Interviewer: What is the target, and where does the binder sit?

Designer: It is the F subunit of a vacuolar H+-transporting two-sector ATPase from Nitrosomonadales. The binder, a nanobody, sits against helices and neighbouring loops and strands. All structures and binding effects here are computed, with no experimental test.

Interviewer: The target sequence is: MIAVQKFTPLTAPARMIALGSAALMEGFELIGFETIADPTPEMLESLFQELMRKQQAALVVIEQSLAQNPGRHLLRAQREAGRIVITEIPELHLSGSYHSRVEALVQSVLGASALEAQE

The starting nanobody is: QVQLVESGGGSVQAGGSLRLSCAASGSDFSLYSMGWYRQAPGKQRELVAAINFRGKIKYADFVKGRFTISRDNAKNTVYLQMNSLKPEDTAVYYCKALRPVLGPDPRLETYWGQGTQVTVSS

This is the structural model for those sequences.
């Protein structure tokens, strides 16, 4: 199941960032996302602090487990409209190649956000 | 919109080499992540090698150092140098381009070439 936040279309060049397990991040990296594999809570907070401080537009895809105990910068980014779009994804515990499944996940995240914006 | 045309396929004897090329036309090639896939009769299409738009490379485990993927953004071309070919490498080889697009119509752009046959005889 893909958890989809309300998506406001990005109006400026944006970073595409994925955060999660190393196996899943290999697939995101091949698609072209910036990735952080198995980030610590401190790394997550630093990322969101940087994005907000520098007013950077970003689509951030994050595994649900990493978002369960958010620090203050992630919480603030979740409440802030516009520049940082955060989409949670479920943990995928799959053997073998993740790239085709990651492609489907990315397509669903992007497509679901567009459909939701129309509603 | 991107069109992809593979070339360089053919028949070789085991131990031989081939160089596949995939020429892209239409759009900003440098923004696409590229890959080579193969499909033998009766089997699922499988990744052989990929190179993203930042230059990060991944090979399937069965490649074991025999193939090399590269890209030349000035020529809008991705290559697969295949050495030490085995009969098991016999398949149709496909080029793939993909790009996540952000903005008012967010989507994952995906394009495939028509494929080029590689046949390796013992």

Numbering runs sequentially along each chain, not by an antibody scheme, and replacements are always in the binder. How do G103A, P104V and L108F in CDR3 fare?

Designer: Gly103 and Pro104 graze the target loop around Pro9, while Leu108 rests against target Glu103, Val106 and Gln107. The design ranks far below the reference, meaning the best so far, currently the start. No reliable pose emerges, so contacts cannot explain why.

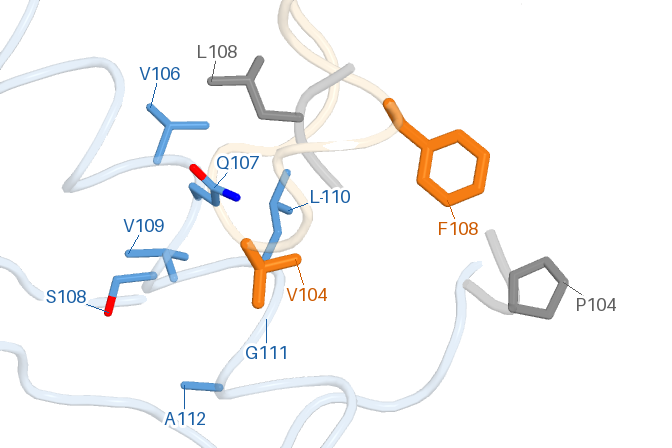
L108F and P104V overlaid on the reference pose near target Val106, Gln107 and Leu110, with old side chains gray, new ones orange and target residues blue. In every panel, a dashed line is a polar contact in that particular model; some don't hold up in repeat predictions, and the text doesn't count them.

Interviewer: What about R54N, V101L and E109R?

Designer: Arg54 in CDR2 hydrogen-bonds to the backbone of target Gly32. In CDR3, Val101 brushes target Leu110 and Glu109 has no stable partner. Predicted binding is greatly reduced, with no dependable placement to interpret.

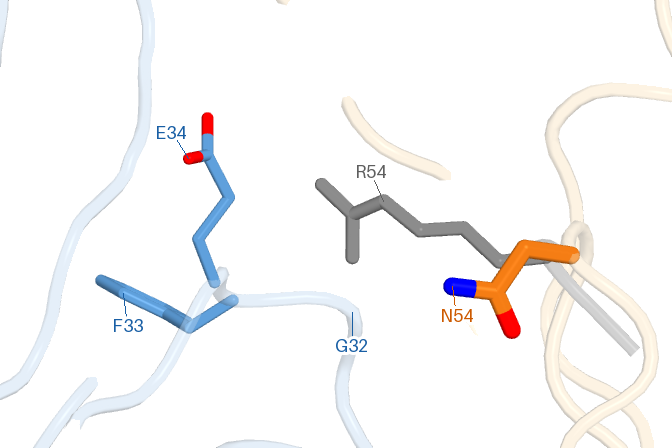
R54N overlaid on the reference pose beside target Gly32, Phe33 and Glu34.

Interviewer: And S33T, G103L and R107Y?

Designer: Ser33 in CDR1 hydrogen-bonds to the backbone of target Leu30. Gly103 skims target Pro9 and Leu10, and Arg107 skims target Leu110. This comes out far behind in the prediction, without a settled pose. Losing glycine's flexibility may matter, but that change is not isolated.

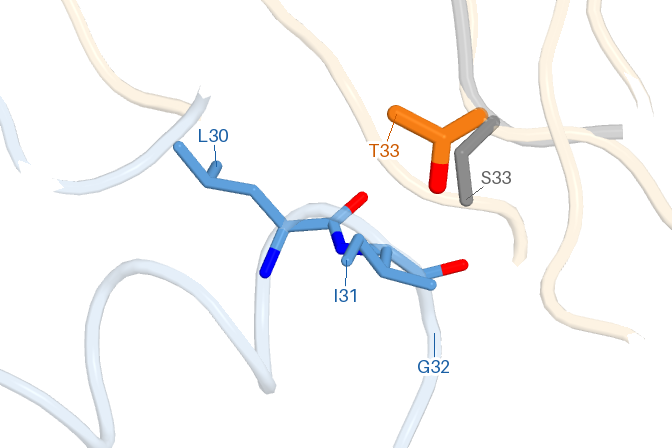
S33T overlaid on the reference pose near target Leu30, Ile31 and Gly32.

Interviewer: What happens with R54N and K58N?

Designer: Arg54 bonds to target Gly32, and Lys58, also in CDR2, forms a salt bridge with target Glu26 while lying against Leu30. The modelled interaction gets weaker. The binder shifts: Asn54 just reaches target Glu34, and Asn58 contacts target Glu29 and Leu30, bonding to the former's backbone. New packing elsewhere apparently cannot repay the lost salt bridge and the hydrogen bonds lost from binder positions 33, 52 and 54.

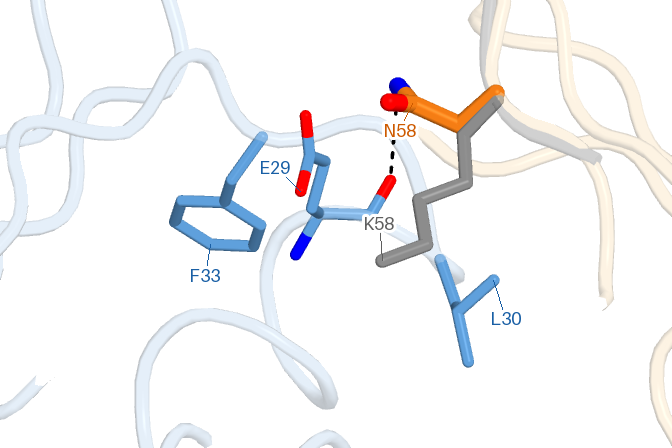
K58N near target Glu29, Leu30 and Phe33, with the old binder overlaid on the new pose.

Interviewer: How about S33G, K58R and P106W?

Designer: Ser33 and Lys58 hold the target helix at Leu30 and Glu26, while Pro106 in CDR3 lies against target Leu110 and Ala114. The design ranks much lower. Its placement is too uncertain to reveal a cause.

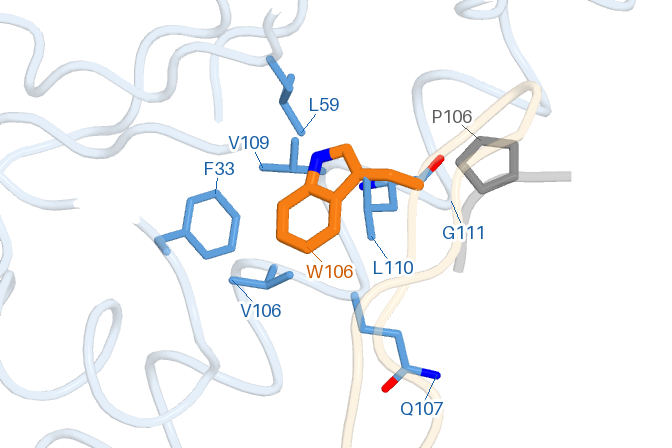
P106W overlaid on the reference pose near target Leu59, Val106 and Leu110.

Interviewer: What do F53N, L98E and L102F do?

Designer: Phe53 in CDR2 touches target Gly32. In CDR3, Leu98 meets target Ile31, and Leu102 meets target Leu10 and Met16. Predicted binding is improved, and all three enter the reference. Phe102 spreads across target Phe7, Ala12, Pro13, Met16 and Leu110, Asn53 makes little contact, and Glu98 sits near the like-charged target Glu103. Plausibly, the broad ring suits this nonpolar patch enough to outweigh that repulsion.

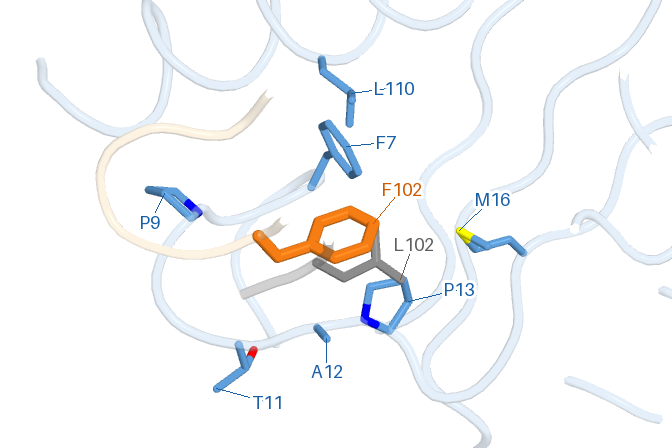
L102F among target Phe7, Ala12, Pro13, Met16 and Leu110.

Interviewer: From there, what about E98K, F102H and G103A?

Designer: Glu98 adjoins target Glu103, Phe102 covers that nonpolar patch, and Gly103 grazes target Pro9 and Leu10. The set is predicted to weaken binding sharply, leaving no trustworthy pose. Lysine should suit the nearby acid, so I suspect the more polar ring or the lost glycine.

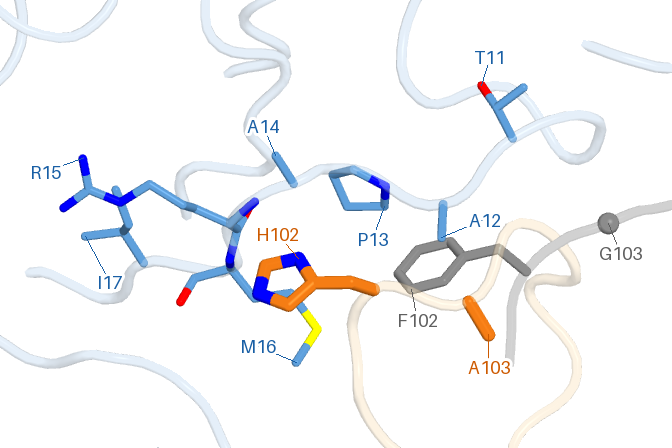
F102H and G103A overlaid on the reference pose near target Ala12, Pro13 and Met16.

Interviewer: And E98H, D105W and L108H?

Designer: Glu98 and Leu108 both touch target Glu103, with Leu108 also reaching Val106 and bonding through its backbone to Gln107. Asp105 has no lasting contact. This falls far behind in the prediction, with its pose unresolved. Histidine may be too polar to substitute for leucine.

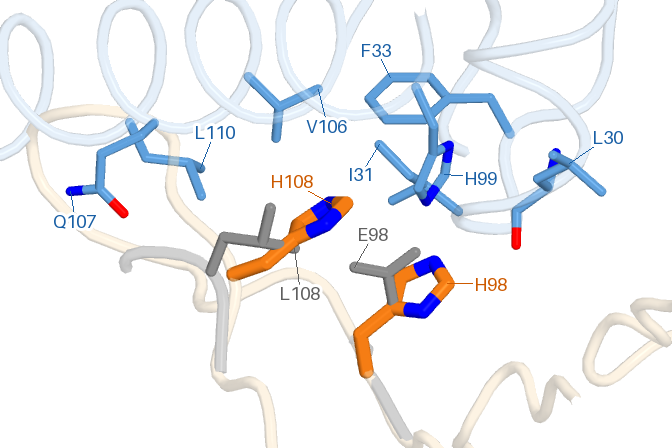
L108H and E98H overlaid on the reference pose near target Ile31, His99 and Val106.

Interviewer: What comes of P100V and T110I?

Designer: Both are in CDR3, where Pro100 rests on target Met16 and Ile31, and Thr110 lacks a steady partner. The modelled interaction gets stronger, making this the reference. Val100 meets target Met16 and Leu110, while Ile110 reaches target Glu103. The added packing or release from proline's rigidity could be responsible.

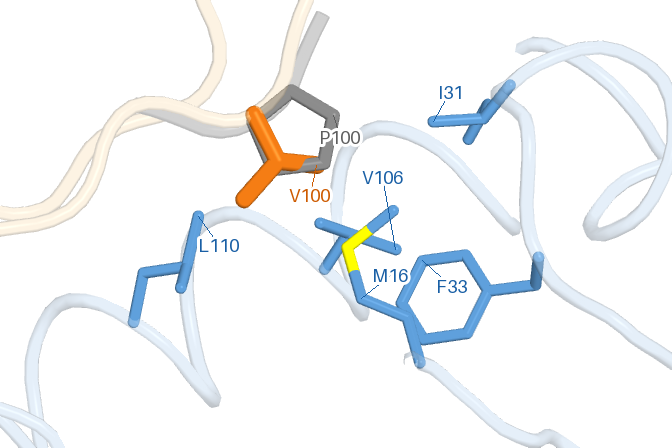
P100V among target Met16, Ile31 and Leu110.

Interviewer: How do E98Q and L108I compare?

Designer: Glu98 now touches target Ile31 and hydrogen-bonds to His99, still near Glu103. Leu108 lies along target Glu103, Val106 and Gln107. Predicted binding is essentially unchanged, so the reference stays. Both new residues touch target Ile31, and Gln98 bonds to the target's Leu30 backbone as binder Ser33 loses that bond. Gains and losses may cancel.

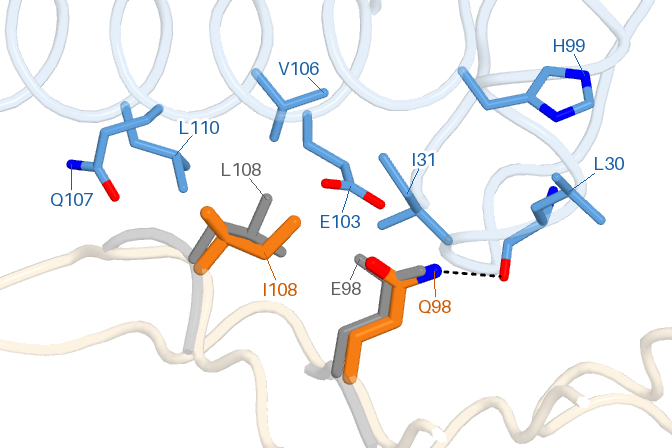
L108I and E98Q near target Leu30, Ile31, Glu103 and Gln107.

Interviewer: What about E98R with P106Y?

Designer: Glu98 has those same neighbours, and Pro106 leans on target Leu110. The design ranks lower. Yet Arg98 forms a salt bridge with target Glu103, and Tyr106 contacts target Pro9, Leu10, Leu59 and Leu110, bonding to Leu10's backbone. These attractive contacts do not explain the result.

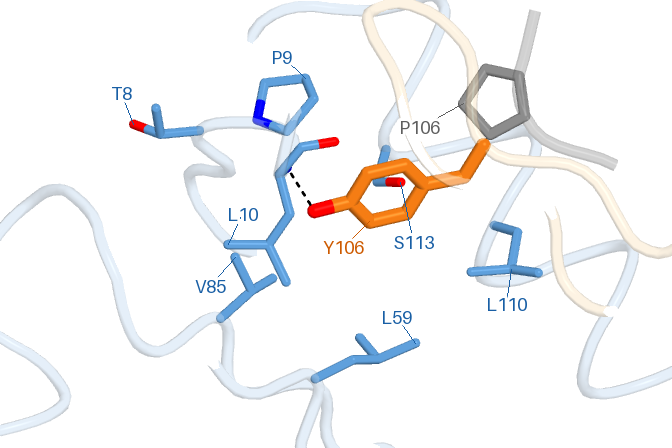
P106Y among target Pro9, Leu10, Leu59 and Leu110.

Interviewer: And the reversions F102L and I110T?

Designer: Phe102 covers target Ala12, Pro13, Met16 and Leu59, and Ile110 touches target Glu103. Predicted binding is reduced. Leu102 keeps only target Met16, Thr110 disengages, and binder Leu108 loses target Val106. Thinner packing is the likely cause, though either replacement could contribute.

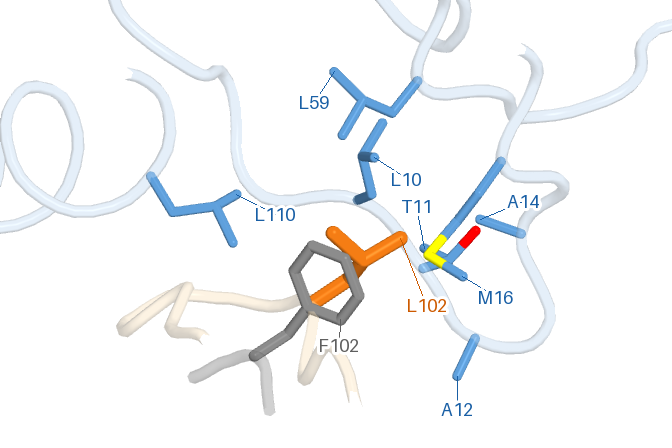
F102L near target Ala12, Met16 and Leu59.

Interviewer: What if F102L comes with R54H and I110Y?

Designer: Phe102 and Ile110 start as just described. Arg54 now forms a salt bridge with target Glu29, bonds to the Gly32 and Phe33 backbones, and touches Glu34. This comes out behind in the prediction. His54 retains only the Gly32 bond, Leu102 only Met16, and Tyr110 scarcely reaches target Gln107. Histidine probably lacks the reach and charge for this acidic edge, but all three positions lose contacts.

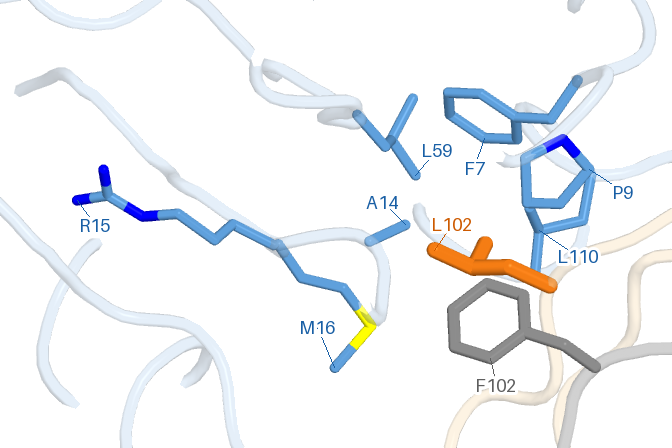
F102L near target Phe7, Met16 and Leu59.

Interviewer: How do K58D, G103Q and I110V fare?

Designer: Lys58 pairs with target Glu26, Gly103 shares a backbone-to-backbone hydrogen bond with target Leu10, and Ile110 meets target Glu103. The modelled interaction gets much weaker, and no convincing pose remains. Aspartate would be expected to repel Glu26, and glutamine might disturb the binder's loop.

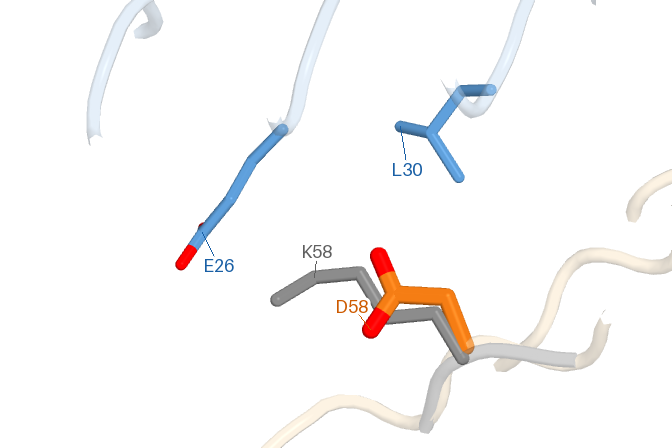
K58D overlaid on the reference pose beside target Glu26 and Leu30.

Interviewer: What about V100H, P104Y and L108F?

Designer: Val100 contacts target Met16 and Leu110, Pro104 brushes target Leu10, and Leu108 lines the target helix around Val106. The design ranks far lower and cannot be placed reliably. Rings at 100 and 108 may crowd the interface.

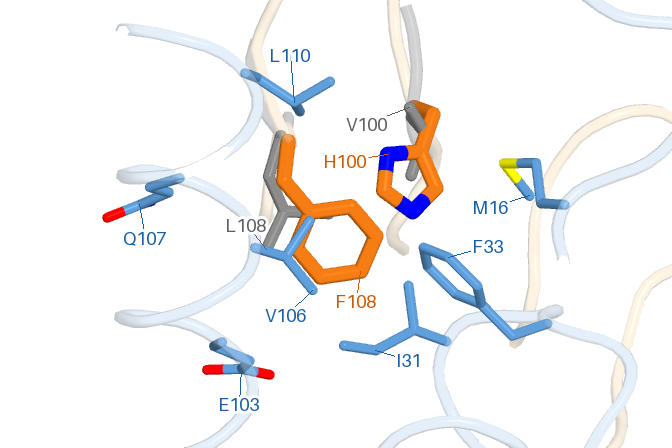
L108F and V100H overlaid on the reference pose near target Met16, Val106 and Leu110.

Interviewer: And E98I, P104W and E109R?

Designer: Glu98 sits by target Ile31, His99 and Glu103, Pro104 grazes target Leu10, and Glu109 has no regular partner. Together they are predicted to strengthen binding, and all join the reference. Ile98 fits against target Ile31 and Glu103 without charge repulsion, and Trp104 lies on target Pro9. Either could help, as might Arg109's charge near an acidic surface, although it makes no steady contact.

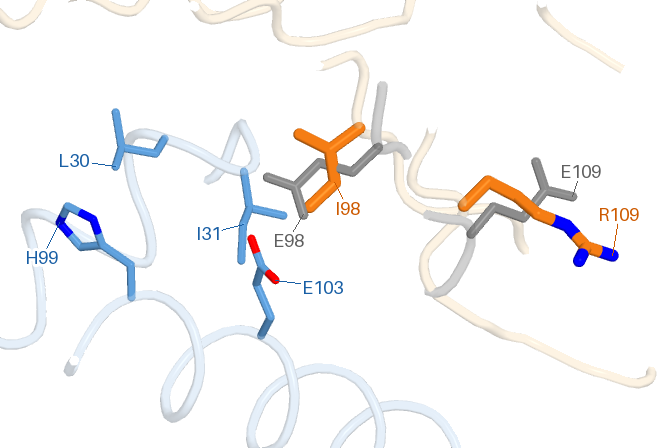
E98I and E109R, shown with target Leu30, Ile31, His99 and Glu103.

Interviewer: What do V100P, W104P and I110T do?

Designer: Val100 touches target Met16 and Leu110, Trp104 target Pro9, and Ile110 target Glu103. Predicted binding is greatly reduced. Pro100 still finds target Met16, Ile31 and Phe33, but Pro104 and Thr110 contribute little contact, and binder Phe102 loses target Thr11 and Ala12 while gaining Leu59. A looser hold on both the target loop and helix may explain it.

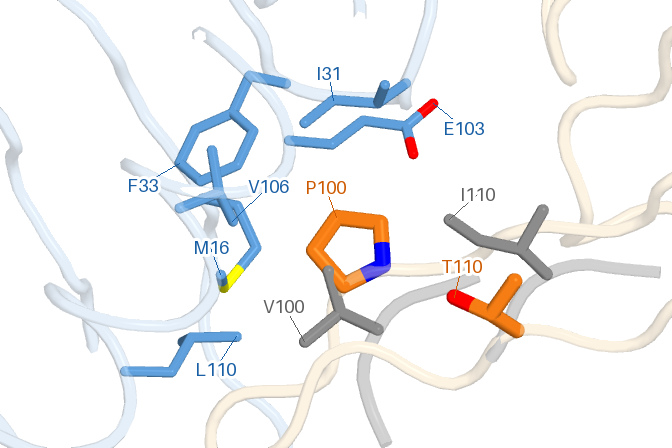
V100P and I110T near target Met16, Ile31, Phe33 and Glu103.

Interviewer: Which design is best overall?

Designer: The one carrying F53N, L98I, P100V, L102F, P104W, E109R and T110I. It ranks far above the start, with a confidently predicted interface.

Its sequence is: QVQLVESGGGSVQAGGSLRLSCAASGSDFSLYSMGWYRQAPGKQRELVAAINNRGKIKYADFVKGRFTISRDNAKNTVYLQMNSLKPEDTAVYYCKAIRVVFGWDPRLRIYWGQGTQVTVSS

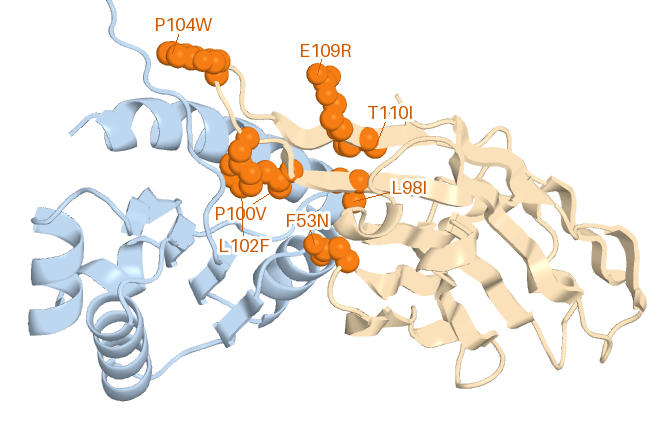
The whole final complex, with the target pale blue, the binder pale orange and side chains that differ from the start as orange spheres.

Interviewer: What does this target want from a binder?

Designer: The predictions favor a hydrophobic CDR3 face. That means aliphatic side chains at 98, 100, 108 and 110, against target Met16, Ile31 and the helix from Glu103 to Leu110, plus aromatics at 102 and 104 along the target stretch from Pro9 to Met16. Binder Gly103 bonds to the target's Leu10 backbone, with binder Pro106 packed nearby.

Around that face, they favor positive side chains: binder Arg54, Lys58 and Lys96 pair with target Glu29, Glu26 and Glu103, respectively. The binder's small, polar Ser33 and Asn52 bond to target backbone.

They lean against replacing Gly103, removing the charge at 54 or 58, shrinking Phe102, or putting aromatic rings at 100, 106 or 108. Since every replacement comes with others, these preferences are inferred from combinations.